The target was the stromal cell-derived factor 2-like protein of Arabidopsis thaliana. Its binding site consisted mostly of loops, with a few strand residues among them, and the binder was a nanobody that approached it with three loops, CDR1, CDR2 and CDR3.

Target sequence: YTSASAAASGKEGVEITYGSAIKLMHEKTKFRLHSHDVPYGSGSGQQSVTGFPGVVDSNSYWIVKPVPGTTEKQGDAVKSGATIRLQHMKTRKWLHSHLHASPISGNLEVSCFGDDTNSDTGDHWKLIIEGSGKTWKQDQRVRLQHIDTSGYLHSHDKKYQRIAGGQQEVCGIREKKADNIWLAAEGVYLPLNESSK

Starting nanobody: EVQLVESGGGLVQPGRSLTLSCAASGFTVGLYRVGWYRQAPGKQRELVAAIIYDKTKYADSVKGRFTISRDNAKNSIYLQMNSLRPEDTALYYCAREIRRGDEFVVSVWGQGTQVTVSS

A model of the two together, with the target as the first chain:
């Protein structure tokens, strides 16, 4: 869908638009944000979210969606500072955080929650583009800050923090750190609308 | 700083109507679940109504009589209270909620506005 547009714009990064399905790569570890239908064994019982080491992974796609009741539509660019939701493509649940301790580090739990018809404020993330960029582009360094908890989406490469199978804990922390930088990597990037420049 | 400021309380006779307003500052009301709680003398605070997006929730005791609404342009929420009863007498609080597990908890309270329903 976006391949011809991407080839034509090879000098500039591909725009992330609402409706795009993307992988989010943790800058330091190169692990992709991943989820599947296995709940945490913690008190929350919500679907687990981890950093996954493989590049080829159908469970690492996230659909970029606006907050309900706003005017953004499919194909609009995602501006710096926008509040967005990220829907896990395979399970249809939303990237979520809340006031609950994460299983390994005791930081803020990041999970998947809800479904196509059930979303709430735990699914709201502020996009923060590092540097001077005005719109979200592929390979651009960004942070995702959770609205309810103020936690930044975070992962780490410490041995003691690994989840079984080589996957890493993903959590929220309130401090800005190098380990809360993410890049939009592989994906199906929907074409930019003319009116959203 | 985050603030919630209620207004519109007062003394009214049973069967009449009253509209409460809550002006929010320091945050965007449309990004949070927001609502109204009340506390009658000698009782615990209880949820009256809450709103997020176009979804609303009401206490059973007020369903059909009270309506919560939100005006994103004014960053405000409202409670329309119709067919008021003496049992509705309470201090009414505006509240901002955030997610904790399978429930919402109040993160910010307003100061409260008194509603008194009596003959």
């Amino acid at each position: 869908y976006t391949s011809a547009s991407a080839a034509a714009s090879g000098k500039e990064g591909v725009e992330i638009t609402y409706g795009s399905a993307i992988k989010l790569m943790h800058e330091k570890t190169k692990f992709r944000l991943h989820s599947h239908d296995v709940p945490y064994g913690s008190g929350s019982g919500q679907q687990s979210v981890t950093g996954f080491p493989g590049v080829v992974d159908s469970n690492s796609y996230w659909i970029v969606k606006p907050v309900p009741g706003t005017t953004e539509k499919q194909g609009d660019a995602v501006k710096s500072g926008a509040t967005i939701r990220l829907q896990h493509m395979k399970t249809r649940k939303w990237l979520h955080s809340h006031l609950h301790a994460s299983p390994i580090s005791g930081n803020l739990e990041v999970s998947c929650f809800g479904d196509d018809t059930n979303s709430d404020t735990g699914d709201h993330w502020k996009l923060i583009i590092e540097g001077s960029g005005k719109t979200w582009k592929q390979d651009q360094r960004v942070r995702l800050q959770h609205i309810d908890t103020s936690g930044y989406l975070h992962s780490h490469d410490k041995k003691y923090q690994r989840i079984a199978g080589g996957q890493q804990e993903v959590c929220g922390i309130r401090e800005k750190k190098a380990d809360n930088i993410w890049l939009a990597a592989e994906g199906v990037y929907l074409p930019l609308n003319e009116s959203s420049k | 700083e985050v603030q919630l400021v209620e207004s519109g309380g007062g003394l009214v006779q049973p069967g009449r109507s009253l509209t409460l307003s809550c002006a929010a500052s320091g945050f965007t009301v449309g990004l949070y679940r927001v609502g109204w709680y009340r506390q009658a003398p000698g009782k615990q605070r209880e949820l009256v109504a809450a709103i997020i997006y176009d979804k609303t929730k009401y206490a059973d005791s007020v369903k059909g009589r009270f309506t919560i609404s939100r005006d994103n342009a004014k960053n405000s929420i409202y409670l329309q209270m119709n067919s008021l009863r003496p049992e509705d007498t309470a201090l009414y609080y505006c509240a901002r909620e955030i997610r904790r597990g399978d429930e919402f908890v109040v993160s910010v309270w307003g100061q409260g506005t008194q509603v008194t329903v009596s003959s």

The site mixed hydrophobic residues (Val67, Leu99, Phe113, Ile147) with histidines (His96, His98, His124) and aspartates (Asp120, Asp148). Numbering is sequential along each chain and follows no antibody scheme. All structures and binding effects described here were computed, not measured. Each design was made from, and compared with, the best one so far, called the template.

The first design changed binder arginine 99 to tyrosine and was strongly disfavored by the calculation. This CDR3 arginine had lain against target His96, His98 and Phe113 and formed a salt bridge with Asp120. With tyrosine, the nanobody could not be placed reliably, perhaps because a rigid ring did not fit where a flexible chain had.

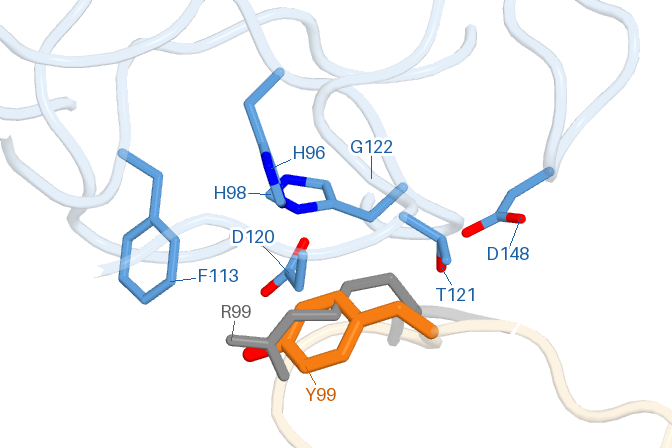
Arginine 99 to tyrosine near target His96, His98, Phe113 and Asp120, with the old side chain gray, the new one orange and target residues blue. The close-ups each come from a single predicted structure, whose polar contacts are dashed; some don't hold up in repeat predictions, and the text doesn't count them.

Changing leucine 31 to tryptophan together with tyrosine 53 to valine gave a large predicted loss. The CDR1 leucine had rested on target Val67 and Thr83, while the CDR2 tyrosine had hydrogen-bonded to His124 and the Asp120 backbone. No dependable complex emerged; either tryptophan's bulk or the missing tyrosine could have been responsible.

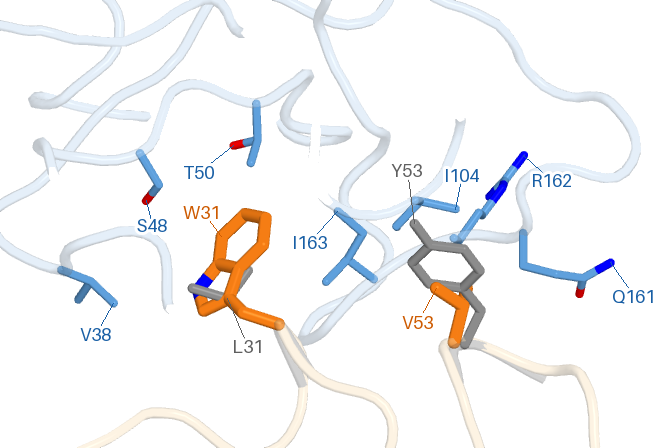
Leucine 31 to tryptophan and tyrosine 53 to valine, with the old binder overlaid on the new pose near target Val38, Ile104 and Arg162.

Glutamate 97 to glutamine was predicted to be beneficial, and this design became the template. The CDR3 glutamate had made no steady target contact, and glutamine only grazed target Asp148. Removing a negative charge near that aspartate may have eased repulsion.

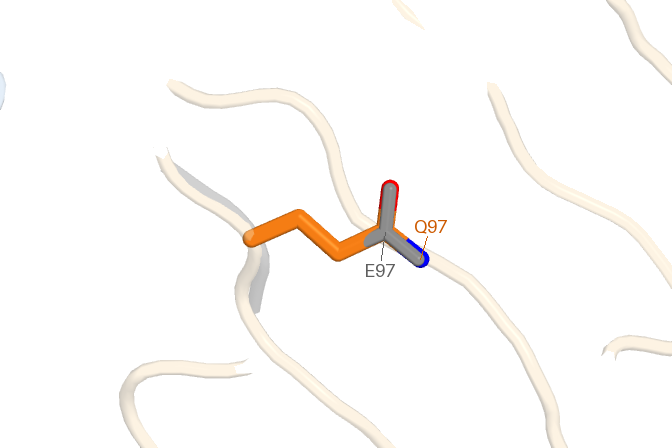
Glutamate 97 to glutamine, with no target residue close enough to draw.

Predicted binding was greatly reduced by tyrosine 53 to arginine combined with phenylalanine 104 to lysine. Both rings had leaned against target Asp120. Positive side chains might seem natural partners for an aspartate, but these left the binding mode unresolved, suggesting that charge could not replace the fit of one or both rings.

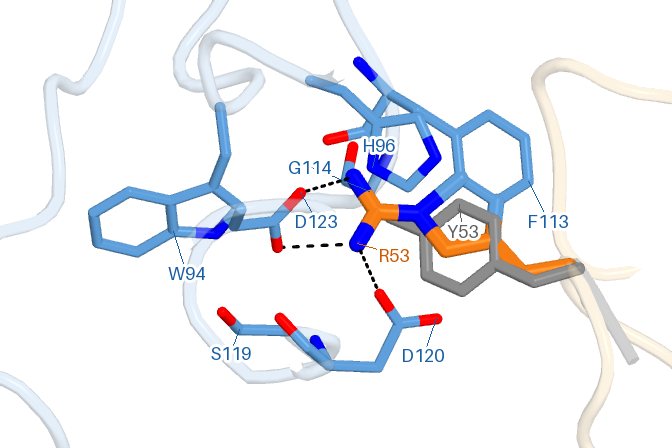
Tyrosine 53 to arginine, with the old binder overlaid on the new pose near target Trp94, Phe113 and Asp120.

A design changing arginine 99 to serine was far inferior by the score and had no trustworthy placement. Serine was probably too short to fill the space among target His96, His98, Phe113 and Asp120.

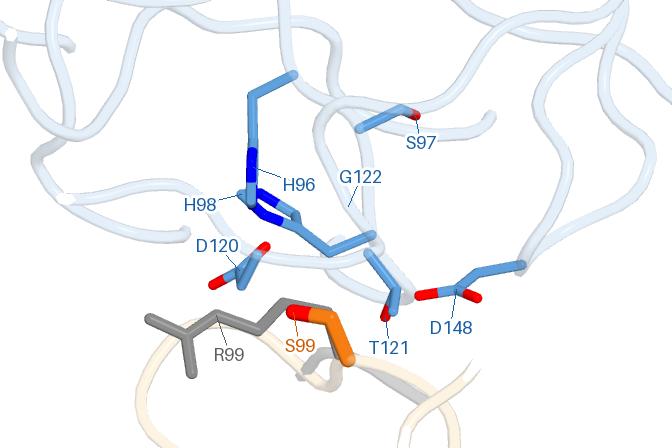
Arginine 99 to serine beside target His96, His98 and Asp120.

Arginine 33 to lysine, in CDR1, was predicted to be neutral and was not kept. Both side chains were positive and only brushed target Thr121. Elsewhere, binder Ile52 gained contact with target Asp120, while binder Lys55 lost its hydrogen bond to the Thr117 backbone.

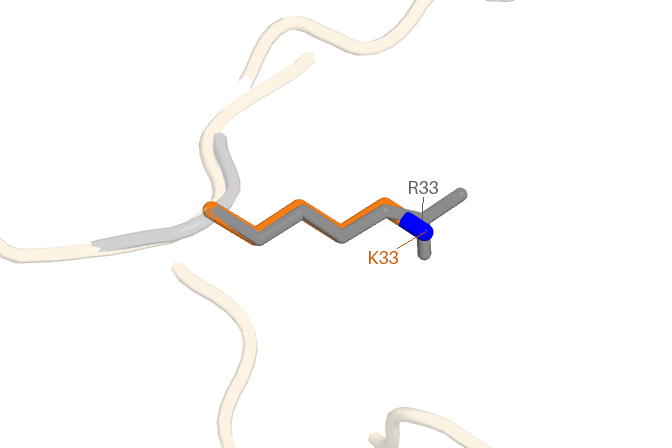
Arginine 33 to lysine, with no target residue within drawing range.

Tyrosine 53 to methionine, paired with isoleucine 98 to leucine, was heavily disfavored by the calculation. Methionine lacked the hydroxyl and ring that tyrosine had presented to target Asp120 and His124, and leucine altered the branching of a CDR3 side chain seated against target Leu99 and Asp148. The modelled complex was unreliable, and the two effects could not be separated.

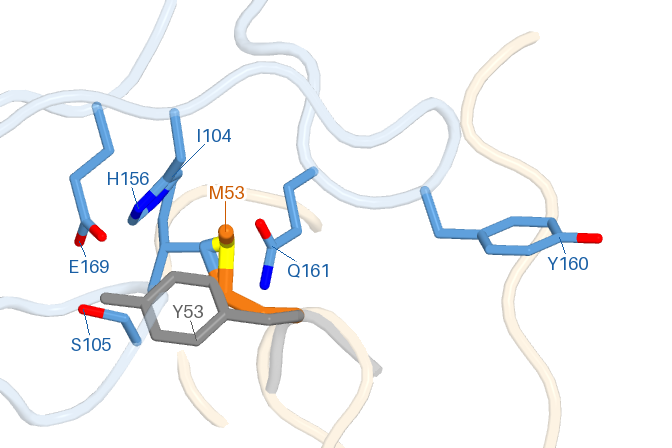
Tyrosine 53 to methionine, with the old binder overlaid on the new pose near target Ile104, His156 and Tyr160.

Changing arginine 99 to glutamine left predicted binding essentially unchanged, so the template stayed. Glutamine retained the backbone hydrogen bond with target Leu99 but gave up arginine's packing and salt bridge, and binder Tyr53 lost its hold on Asp120. New contacts from binder Tyr32 and Ile98 to target Asp148 and Thr149 may have compensated. Taken with tyrosine and serine, this suggested that a fairly long, flexible chain mattered more here than charge.

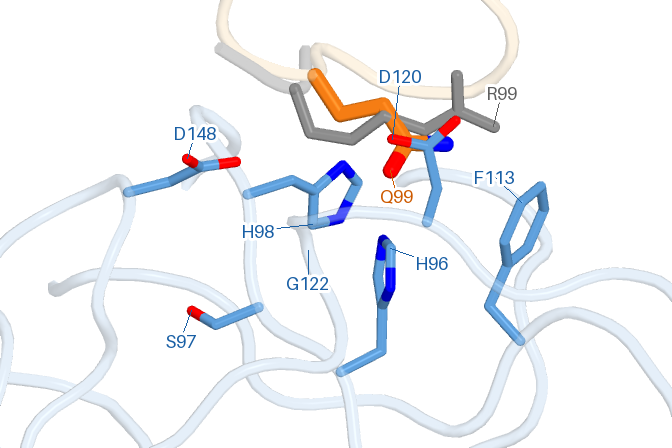
Arginine 99 to glutamine among target His96, His98, Phe113 and Asp120.

Isoleucine 52 to serine with aspartate 102 to glycine produced a predicted gain, and both were carried forward. In CDR2, serine touched target Thr121 more lightly than isoleucine had. In CDR3, glycine gave up faint contacts with target Gln46 and Phe113, while binder Ile98 reached Thr149 and Arg99 lost contact with His98 and Asp148. Less negative charge or a freer loop may have helped, but neither change was tested alone.

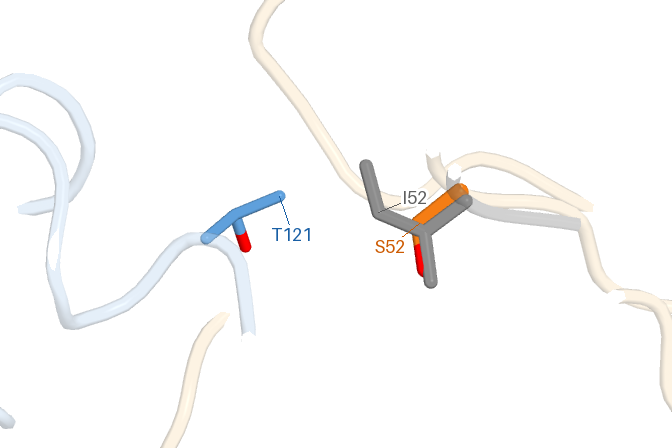
Isoleucine 52 to serine next to target Thr121.

Tyrosine 32 to serine was neither favored nor disfavored by the calculation and was set aside. The CDR1 tyrosine had covered target Ile147 and hydrogen-bonded to its backbone, whereas serine only skimmed Thr121 and Asp148. New hydrogen bonds from binder Arg100 and Gly101 to target Leu99 and Gln46 possibly offset this.

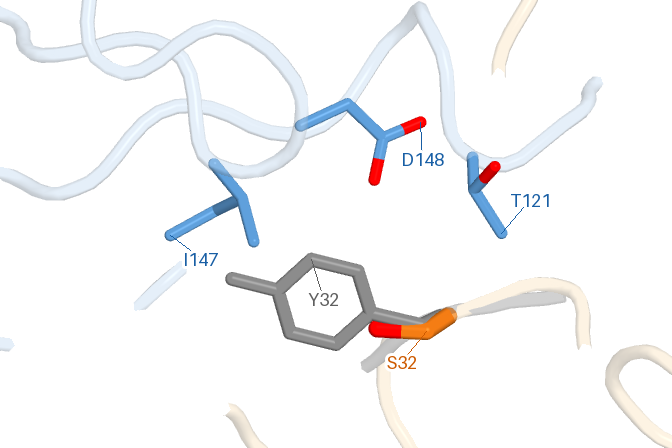
Tyrosine 32 to serine near target Thr121, Ile147 and Asp148.

With glycine 30 to arginine, predicted binding was slightly improved, giving a new template. Glycine had no stable contact, while arginine just reached target Val67 and Thr70. Its CDR1 neighbor Leu31 also settled against Val67, so the small benefit may have been indirect.

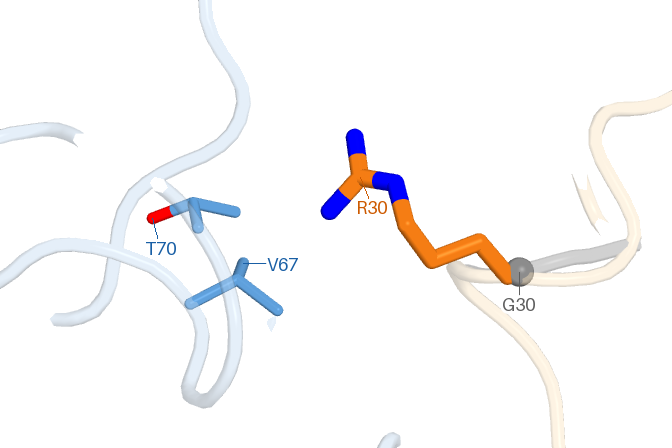
Glycine 30 to arginine beside target Val67 and Thr70.

Glycine 101 to valine plus valine 105 to methionine gave no clear predicted gain or loss, and neither was retained. Binder Val101 met target Ser44, His98 and His100, while position 105 stayed at the fringe of Leu99. Among other shifts, binder Arg99 gained His98 but lost His96 and Phe113, so CDR3 appeared to trade one set of contacts for another.

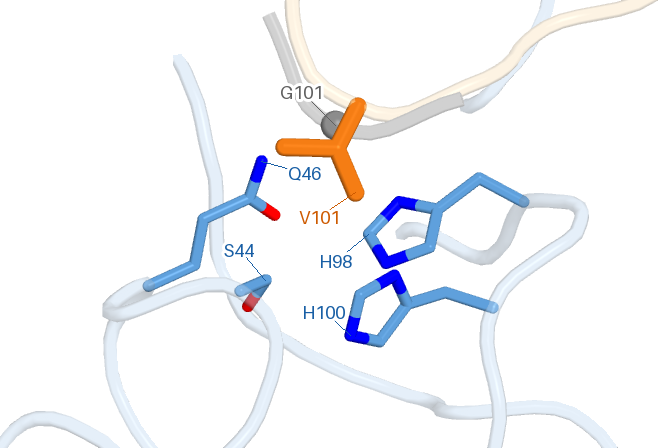
Glycine 101 to valine near target Ser44, His98 and His100.

Leucine 31 to histidine was predicted to be deleterious. Leucine had nestled against target Val67, Thr83 and Ile147, with its backbone hydrogen-bonded to His124. Histidine made only glancing contacts and lost that bond. Its polar ring probably suited this largely hydrophobic patch poorly, and new hydrogen bonds from CDR2 did not make up the difference.

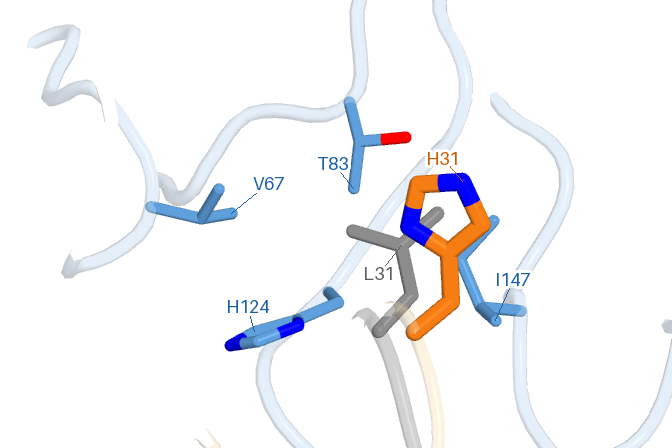
Leucine 31 to histidine among target Val67, Thr83, His124 and Ile147.

Combining serine 52 to leucine with isoleucine 98 to aspartate brought a large predicted loss, with no credible binding arrangement. The isoleucine had lain against target Leu99, Asp148 and Thr149, where aspartate would sacrifice hydrophobic contact and bring like charges together. The bulkier leucine near target Thr121 could also have contributed.

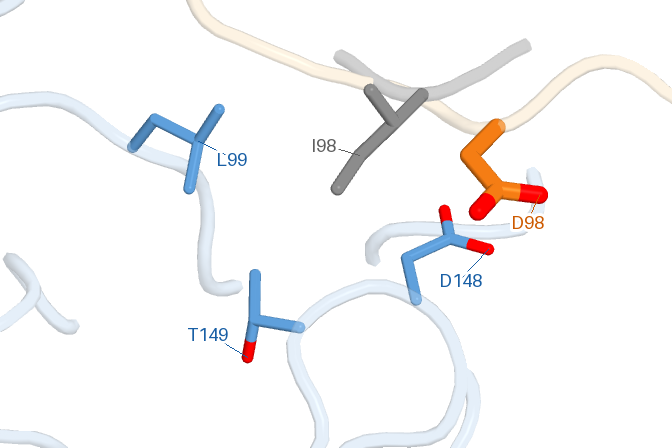
Isoleucine 98 to aspartate beside target Leu99, Asp148 and Thr149.

The design carrying arginine 30 to leucine and glycine 101 to serine was inferior by the score. Leucine remained peripheral, near target Pro68 and Thr70, and serine added a hydrogen bond to His100. However, binder Tyr32 lost its bond to Ile147, and binder Ile98 and Arg99 parted from Thr149 and Phe113. These losses may have outweighed the new contacts.

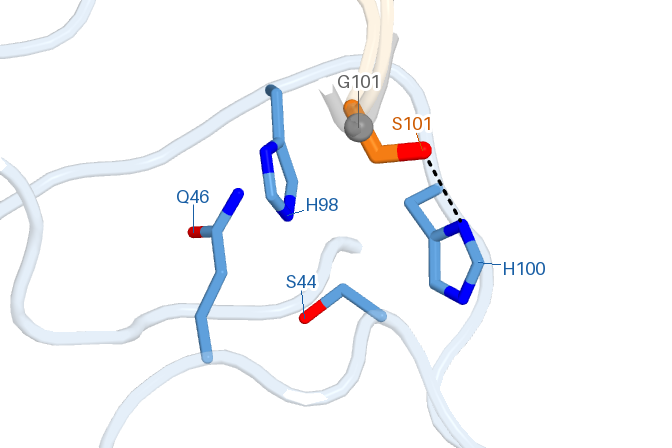
Glycine 101 to serine near target His98 and His100.

Tyrosine 32 to serine with glutamine 97 to glutamate was predicted to be roughly neutral, leaving the template in place. Contacts with target Ile147 disappeared, and position 97 still only grazed Asp148. The contacts did not explain why reversing an earlier predicted gain cost so little here.

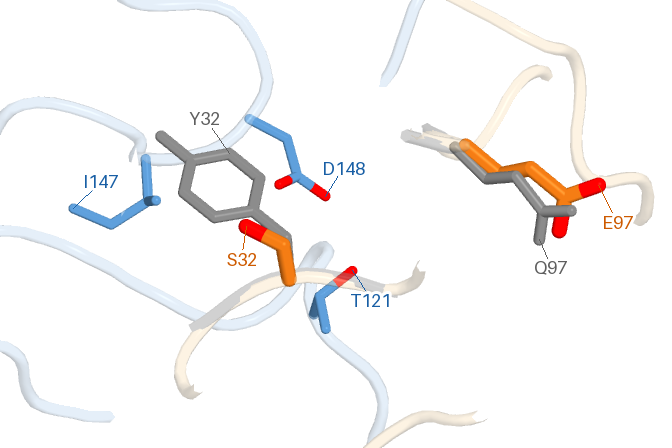
Tyrosine 32 to serine and glutamine 97 to glutamate, with target Thr121, Ile147 and Asp148.

After leucine 31 to tyrosine, predicted binding was about the same, and leucine was kept. Tyrosine preserved the contacts with target Val67 and Thr83 and the backbone bond to His124, though not the packing against Ile147. Its ring presumably supplied more hydrophobic surface than histidine had.

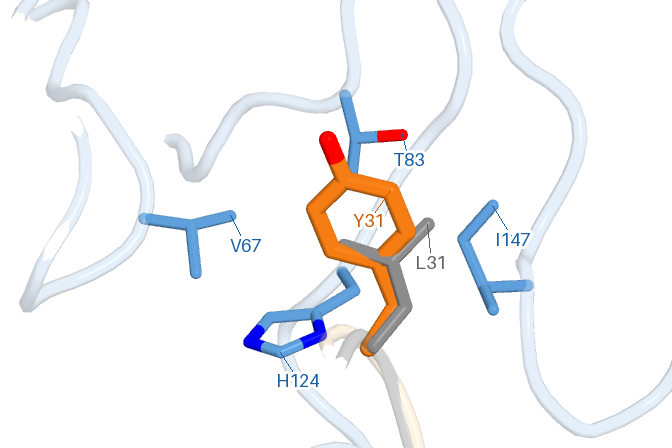
Leucine 31 to tyrosine among target Val67, Thr83, His124 and Ile147.

The best design combined glycine 30 to arginine, isoleucine 52 to serine, glutamate 97 to glutamine and aspartate 102 to glycine. It was far superior to the start by the score, and its interface was modelled with confidence.

Final nanobody: EVQLVESGGGLVQPGRSLTLSCAASGFTVRLYRVGWYRQAPGKQRELVAAISYDKTKYADSVKGRFTISRDNAKNSIYLQMNSLRPEDTALYYCARQIRRGGEFVVSVWGQGTQVTVSS

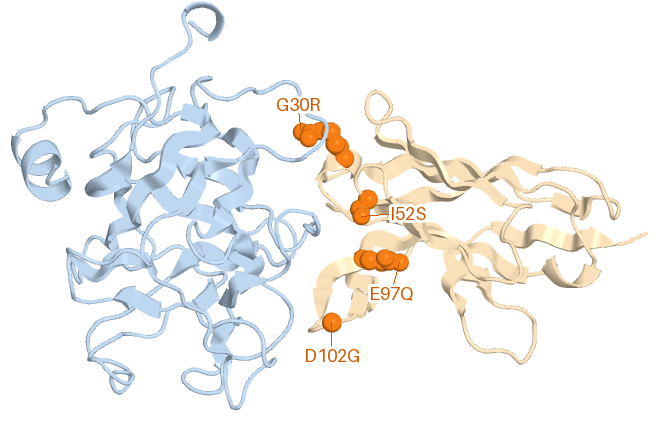
The whole final complex, with the target pale blue, the binder pale orange and side chains differing from the start as orange spheres.

Against this target, the predictions favored an interface carried by binder Leu31, Tyr53, Ile98 and Arg99, supported by Tyr32, Arg100, Gly101 and Phe104. Position 31 suited leucine or tyrosine against target Val67 and Thr83, and position 99 suited flexible arginine or glutamine, with its backbone bonded to target Leu99. Keeping tyrosine at 53 beside target Asp120 and His124, and isoleucine at 98 against Leu99, also appeared favored, although both were replaced only in pairs of changes.

Predicted gains came at the margins of this interface, and the clearer ones included removing an acidic residue from CDR3. The predictions argued against histidine at 31, a tiny or aromatic side chain at 99 and, less certainly, a negative charge at 98 or positive charges in place of the rings at 53 and 104.